# Reading a Nanobody Interface on the Toxin Doc, Mutation by Mutation

The target is Doc from Acidimicrobiaceae, a toxin whose family is known for pairing with an antitoxin that holds it in check. The binder is a nanobody, a single antibody domain that reaches its target mainly through three loops, CDR1, CDR2 and CDR3. Both chains are numbered sequentially from their first residue, not by an antibody scheme.

Target sequence: MTRYIDLADFLIIAEAVLGIDAKVLARSVRIDLAESALYSPSSSFDGIEFYQGFALKAAVLVMHLVKNHPLPDGNKRSSYVCLREFVHRNNYTWKTGANDEIVSTMIKVASDDITLEELTKWISSRILPA

Starting nanobody: QVQLVESGGSLVQPGGSLRLSCAASGRTFSNLFMGWFRQAPGKEREFVAAIDWFLGISNYADSAKGRFTLSRDNTKNTVYLQMNSLKPDDTAVYYCAAGQGSGDVSRAERYDYWGQGTQVTVSS

The site combines helices and a loop. The target's S36 and Y39 lie on one helix, V60, M63, H64 and K67 on another, and L116 on a third. Between the first two runs a loop holding S43, S44, F45, D46, F50 and Y51. In the starting model, the binder's CDR2 covers the greasy helix patch and the two aromatics, F50 and Y51, while CDR3 follows the stretch from S43 to D46.

Structures and outcomes alike are computed: each mutation's effect is inferred from how a structure prediction model rates the interface, and nothing is measured. Whether any of these nanobodies really binds is unknown. Each mutant starts from the current lead, the best design so far, and replaces it only if it is predicted to be better.

## CDR3 along the S43–D46 loop

The first mutant changes three CDR3 residues, G101D/G103R/S106T, and is predicted to be harmful, so the starting design remains the current lead. There, the backbones of G101 and G103 hydrogen-bond to the target's S43 and S44, and the S106 side chain hydrogen-bonds to the backbone of D46. The mutant's placement is too uncertain to show what replaces these contacts. One possible reason is bulk, since two glycines with no side chain give way to large, charged residues beside the target.

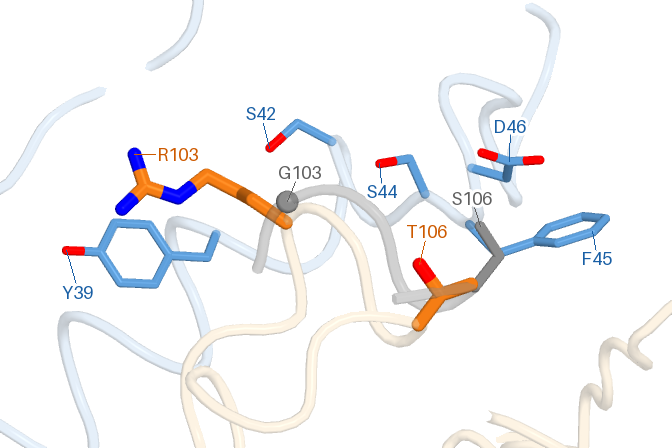
Close-up of S106T and G103R, with the old side chains in gray, the new ones in orange and the target's Y39, S42, S44, F45 and D46 in blue. Throughout, dashed lines are the polar contacts of just the one model drawn; only those that persist from model to model count as bonds in the text.

Next comes S58I/N59L/D104N, spanning CDR2 and CDR3. It is predicted to be strongly harmful, and the lead is unchanged. In the lead, N59 packs on the target's F45 and F50 and hydrogen-bonds to the backbone of F50, D104 packs on F45 and hydrogen-bonds to the backbone of D46, and S58 only grazes F50. The mutant has no reliable modelled position, but leucine at 59 cannot make a side-chain hydrogen bond, which may contribute.

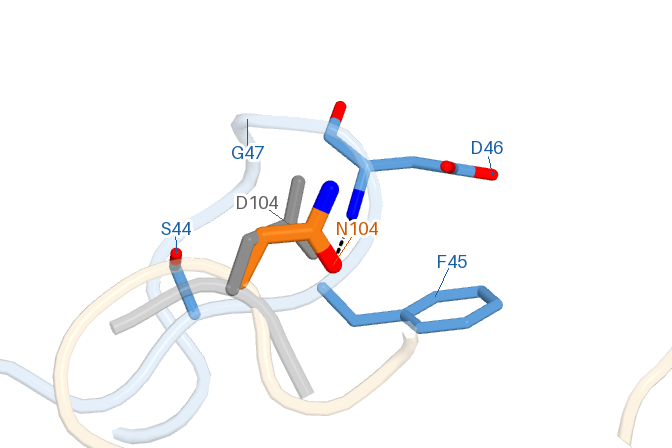
Close-up of D104N, with the target's S44, F45, D46 and G47.

D104S tests that CDR3 position alone. It too is predicted to be strongly harmful, and the lead stands. Here the loss belongs to a single residue. Serine is polar and could still hydrogen-bond, but it is shorter than aspartate and has no charge. Loss of the negative charge is a plausible reason, and it would fit asparagine as well, though the mutant's uncertain placement leaves this untested.

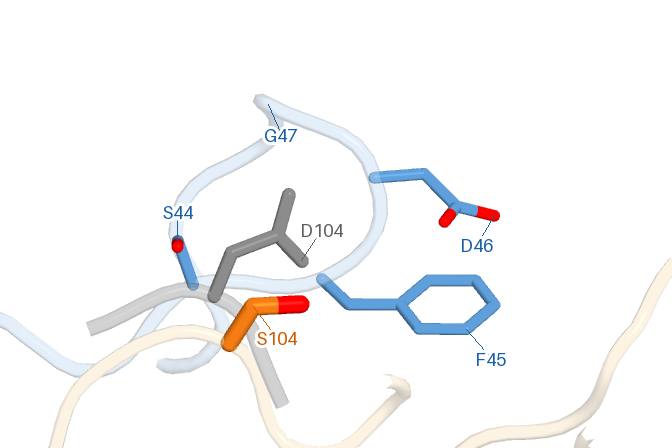
Close-up of D104S, with the target's S44, F45, D46 and G47.

## CDR2 over the aromatics and the helix patch

I57V trims one CDR2 side chain by a single carbon. It is predicted to be helpful and becomes the current lead. I57 packs on the target's F50, Y51 and L116; V57 keeps the two aromatics and gives up L116. Nearby, F54 adds packing on H64, while F33 loses Y51 and L55 loses L116. The contacts do not grow overall, so the gain may reflect a less crowded fit of a smaller greasy side chain against the aromatics.

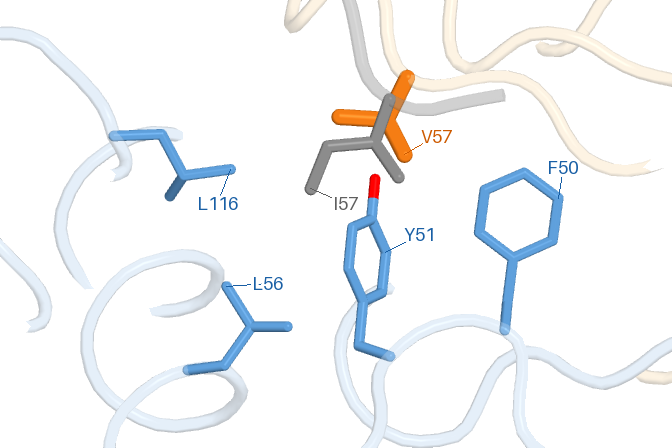
Close-up of I57V, with the target's F50, Y51, L56 and L116.

F54L/S102A pairs a CDR2 change with one in CDR3. The pair is predicted to be strongly helpful and is carried forward as the current lead. L54 packs on the target's H64 and K67, just as F54 did. A102 still packs on Y39 but loses the serine's packing on S43 and its hydrogen bond to the backbone of Y39. Elsewhere F33 gains S43 and L55 regains L116. Leucine's smaller bulk may help at 54, but the two mutations cannot be separated.

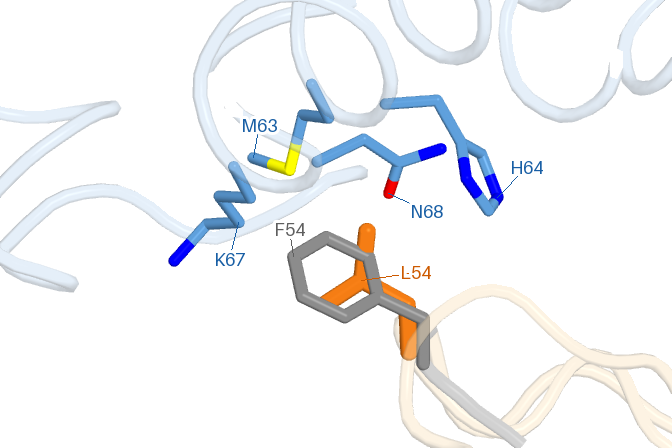
Close-up of F54L, with the target's M63, H64, K67 and N68.

I51L/L55I/G103L makes two aliphatic swaps in CDR2 and adds a side chain in CDR3. It is predicted to be harmful, leaving the lead in place. The contacts do not explain why. I55 keeps all of L55's partners (V60, M63, H64 and L116 on the target) and adds Y51, L51 grazes F50 as I51 did, and L103 keeps its backbone pairing with S44 and gains another backbone hydrogen bond there.

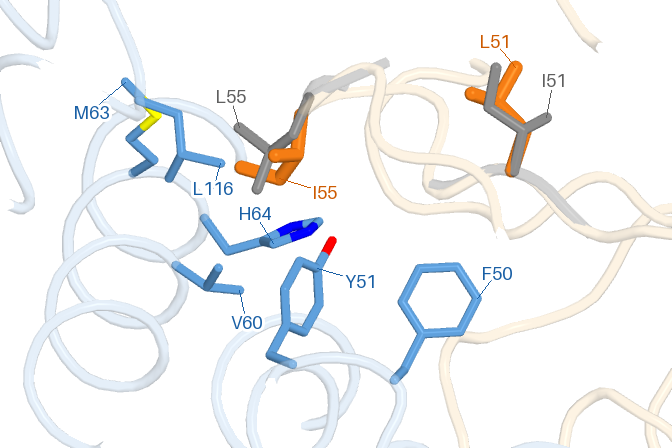
Close-up of L55I and I51L, with the target's F50, Y51, V60, M63, H64 and L116.

## CDR1 and the loops beside it

L32N/G56E/G99L places one mutation in each CDR. It is predicted to be helpful and becomes the current lead. L32 had no steady target contact, whereas N32 hydrogen-bonds to the target's H64; positions 56 and 99 touch nothing steadily before or after. G103's backbone gains a hydrogen bond to S43, while G101's backbone loses one, N31 leaves S36 and D104 no longer packs on F45. A polar side chain may suit this polar spot, but no single mutation can claim the gain.

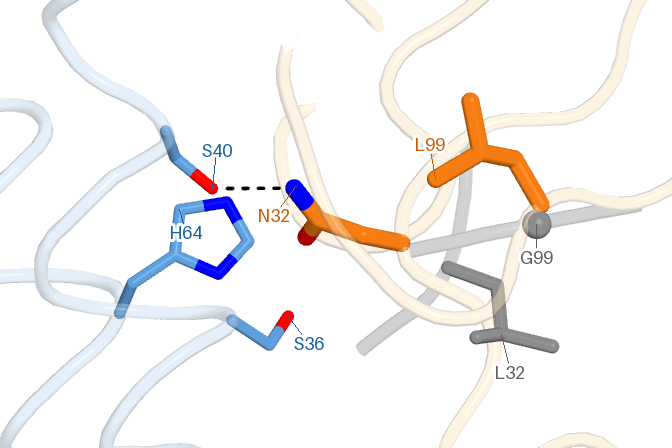
Close-up of L32N and G99L, with the target's S36, S40 and H64.

N32L/L54F/V57T/A102S touches all three CDRs, returning three positions to their starting residues and putting threonine at 57. It is predicted to be strongly harmful, so the lead holds. L32 loses the hydrogen bond to the target's H64, and F54 keeps K67 but not H64. T57 still packs on F50 and Y51, and S102 on Y39 and S40. Swapping greasy valine for more polar threonine against two aromatics may be part of the cost, but the four changes are not isolated.

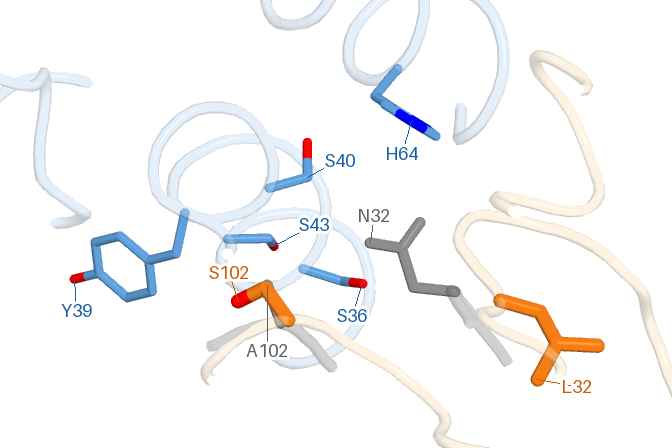
Close-up of A102S and N32L, with the target's S36, Y39, S40, S43 and H64.

L55V/V105H shortens a CDR2 side chain and puts an aromatic, polar one in CDR3. It is predicted to be strongly harmful, and the lead is kept. V55 loses the target's V60 and H64, keeps M63 and L116, and picks up Y51. H105 retains V105's backbone pairing with S44 and its packing on F50, and adds packing and a hydrogen bond at S43. Valine's shorter reach into the greasy patch may matter, though the histidine could be responsible instead.

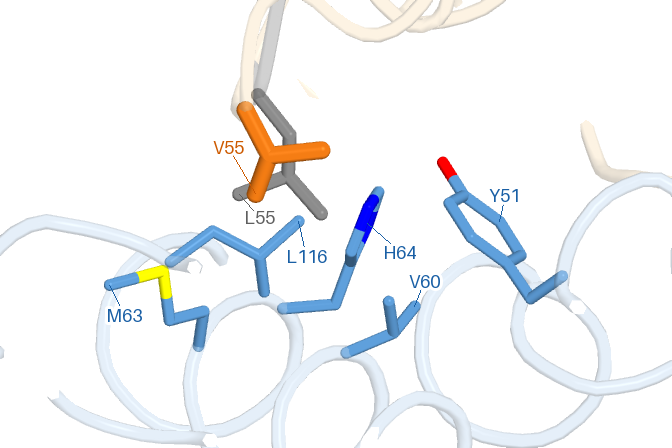
Close-up of L55V, with the target's Y51, V60, M63, H64 and L116.

F29S/N31I/S58A/Q100R spreads four mutations over the three CDRs. It is predicted to be helpful and becomes the current lead. Direct contacts change little: S29 and I31 have no steady partner on the target, and A58 grazes F50 as S58 did. R100 comes marginally close to D32 and S36, and N32 now packs on S36. Attraction between R100's positive charge and D32's negative one may help, but the contacts are too faint to assign credit.

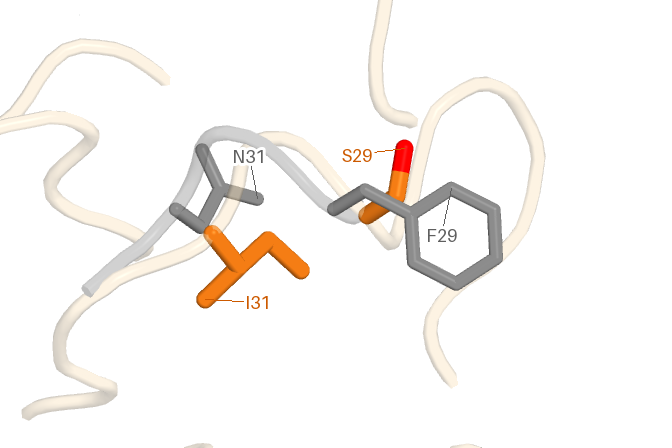
Close-up of F29S and N31I, where no target residue is close enough to be drawn.

## CDR3 beside Y39

A102N/V105T puts two polar side chains into CDR3. It is predicted to be harmful, and the lead stays. Yet the model shows more hydrogen bonds at these positions: N102 still packs on the target's Y39 and bonds to S40 and S43, while T105 keeps V105's contacts and adds a bond to the backbone of S44. Against that, G103's backbone loses S43. The contacts do not account for the result; asparagine's greater size than alanine is one possible factor.

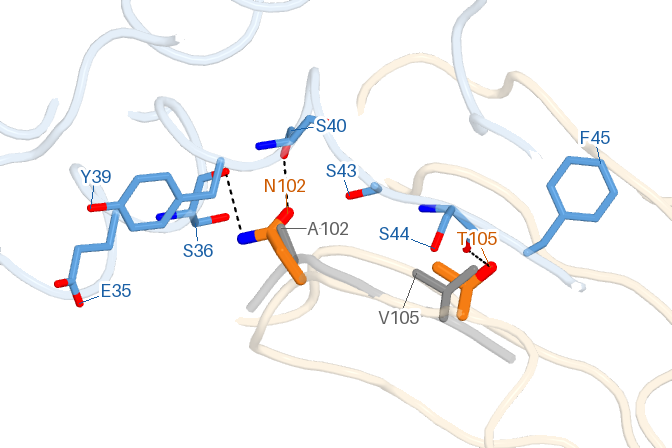
Close-up of A102N and V105T, with the target's E35, S36, Y39, S40, S43, S44 and F45.

N32P/G101R/A102S combines a CDR1 proline with two CDR3 changes. It is predicted to be harmful, so the lead does not move. N32 packs on the target's S36 and hydrogen-bonds to S40; P32 keeps only the packing. S102 gains its own bond to S40, R101 finds no steady partner, and G103's backbone again loses S43. Proline's side chain cannot hydrogen-bond, which may explain part of the loss.

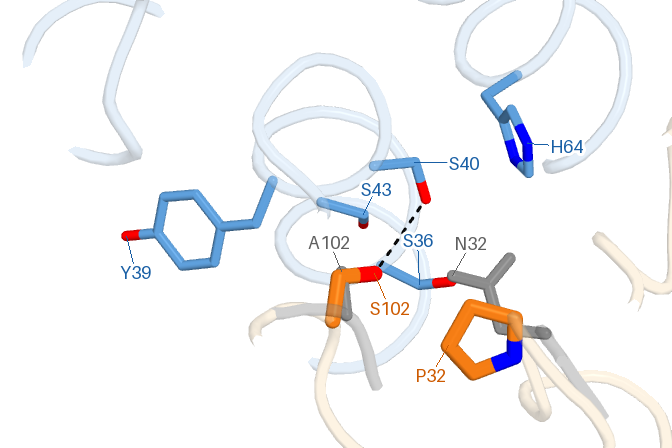
Close-up of A102S and N32P, with the target's S36, Y39, S40, S43 and H64.

A102M/D104P alters two more CDR3 side chains. It is predicted to be harmful, and the lead is retained. M102 packs on the target's E35 as well as Y39, so it touches more than alanine did. Around it, however, G103's backbone gives up both S43 and S44 for a bond to Y39. P104 only grazes the target, as D104 does in the lead, but it has no charge, a possible reason that also fits the other replacements at 104.

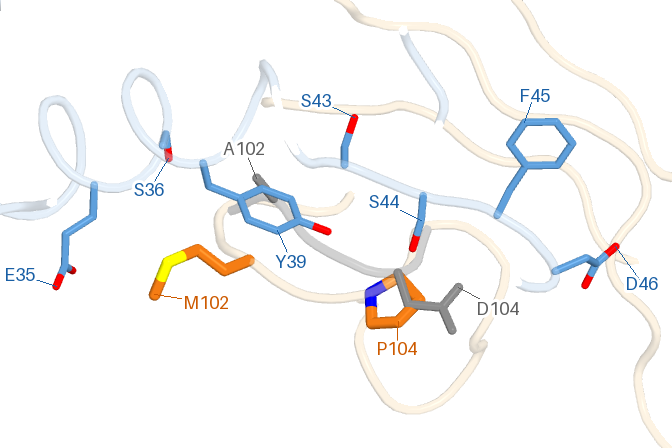
Close-up of A102M and D104P, with the target's E35, S36, Y39, S43, S44, F45 and D46.

## CDR2 from Y51 to F50

D52N/L54V/L55I reworks three CDR2 residues. It is predicted to be strongly harmful, and the lead survives. D52 hydrogen-bonds to the target's Y51 and H64 and packs on Y51; N52 keeps both bonds and adds S40, but loses the packing. V54 holds H64 and K67, while I55 exchanges H64 for Y51. With so many contacts preserved, the missing negative charge at 52 is one candidate reason among three mutations.

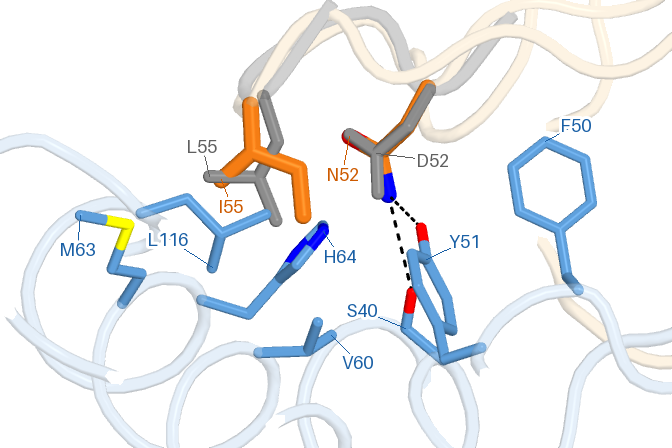
Close-up of L55I and D52N, with the target's S40, F50, Y51, V60, M63, H64 and L116.

N59P is a single CDR2 mutation, predicted to be strongly harmful; the lead remains. P59 still packs on the target's F45 and F50, but N59's hydrogen bond to the backbone of F50 is gone. New contacts elsewhere, including a salt bridge from the binder's R27 to the target's D32, do not rescue it. Because the packing is unchanged, the lost hydrogen bond is the likeliest reason.

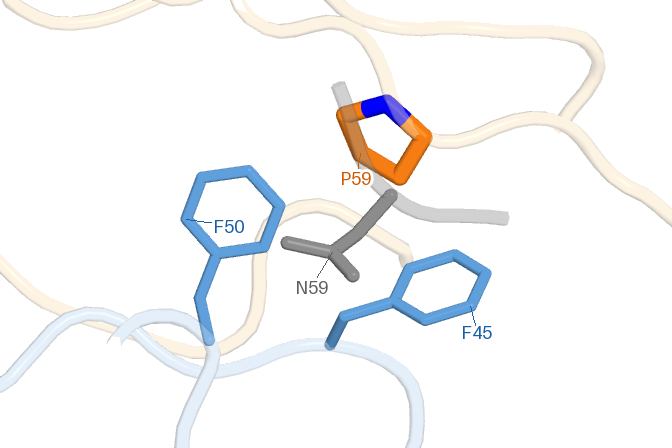
Close-up of N59P, with the target's F45 and F50.

L54Y/V57F/S106L brings two aromatics into CDR2 and a greasy residue into CDR3. It is predicted to be strongly harmful, and the lead is not replaced. Y54 keeps the target's H64 but loses K67, and F57 keeps F50 and Y51. L106 still packs on F45 and D46 but cannot make S106's hydrogen bonds to D46, a likely part of the cost. N59's bond to F50 also disappears, so the damage has no single source.

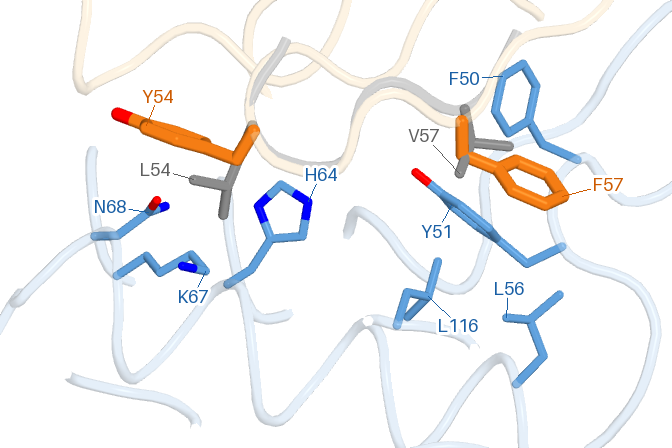
Close-up of V57F and L54Y, with the target's F50, Y51, L56, H64, K67, N68 and L116.

The overall best is therefore the lead that F29S/N31I/S58A/Q100R produced, which also carries I57V, F54L/S102A and L32N/G56E/G99L. It is predicted to be far better than the starting design.

Final nanobody: QVQLVESGGSLVQPGGSLRLSCAASGRTSSINFMGWFRQAPGKEREFVAAIDWLLEVANYADSAKGRFTLSRDNTKNTVYLQMNSLKPDDTAVYYCAALRGAGDVSRAERYDYWGQGTQVTVSS

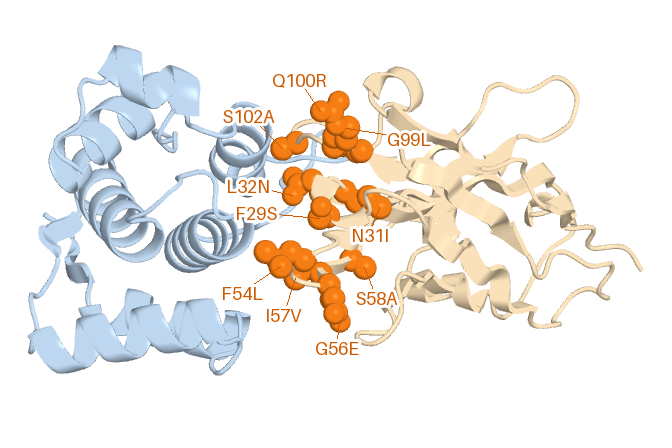
The whole final complex, with the target in pale blue, the binder in pale orange and the side chains that differ from the start as orange spheres.

## What this target wants from a binder

The predictions favor a CDR2 that is greasy where it meets the target's helix patch and polar at its edges. Position 57 suits a compact greasy side chain: valine beats isoleucine on its own, while threonine and phenylalanine appear only in losing combinations. Leucine at 54 and 55 covers H64, K67, V60, M63 and L116, and every later replacement there belongs to a harmful mutant, though never alone. N59 should keep its side-chain hydrogen bond to the backbone of F50, and D52 is best left as aspartate, with less certainty.

In CDR3, the clearest advice is to keep D104, since serine alone is strongly harmful there, even though its contacts are slight in the final model. S106 offers hydrogen bonds to D46, G103 lets the backbone meet S43 and S44, and small A102 sits against Y39; changes at these positions lose only in company, so the case is weaker. In CDR1, a polar N32 near S36 and S40 looks favorable.

What to avoid is bulk at the glycines facing the S43–S44 stretch, loss of the charge at 104, and trust in contact totals alone: several mutants gain hydrogen bonds or packing and are still predicted to be worse.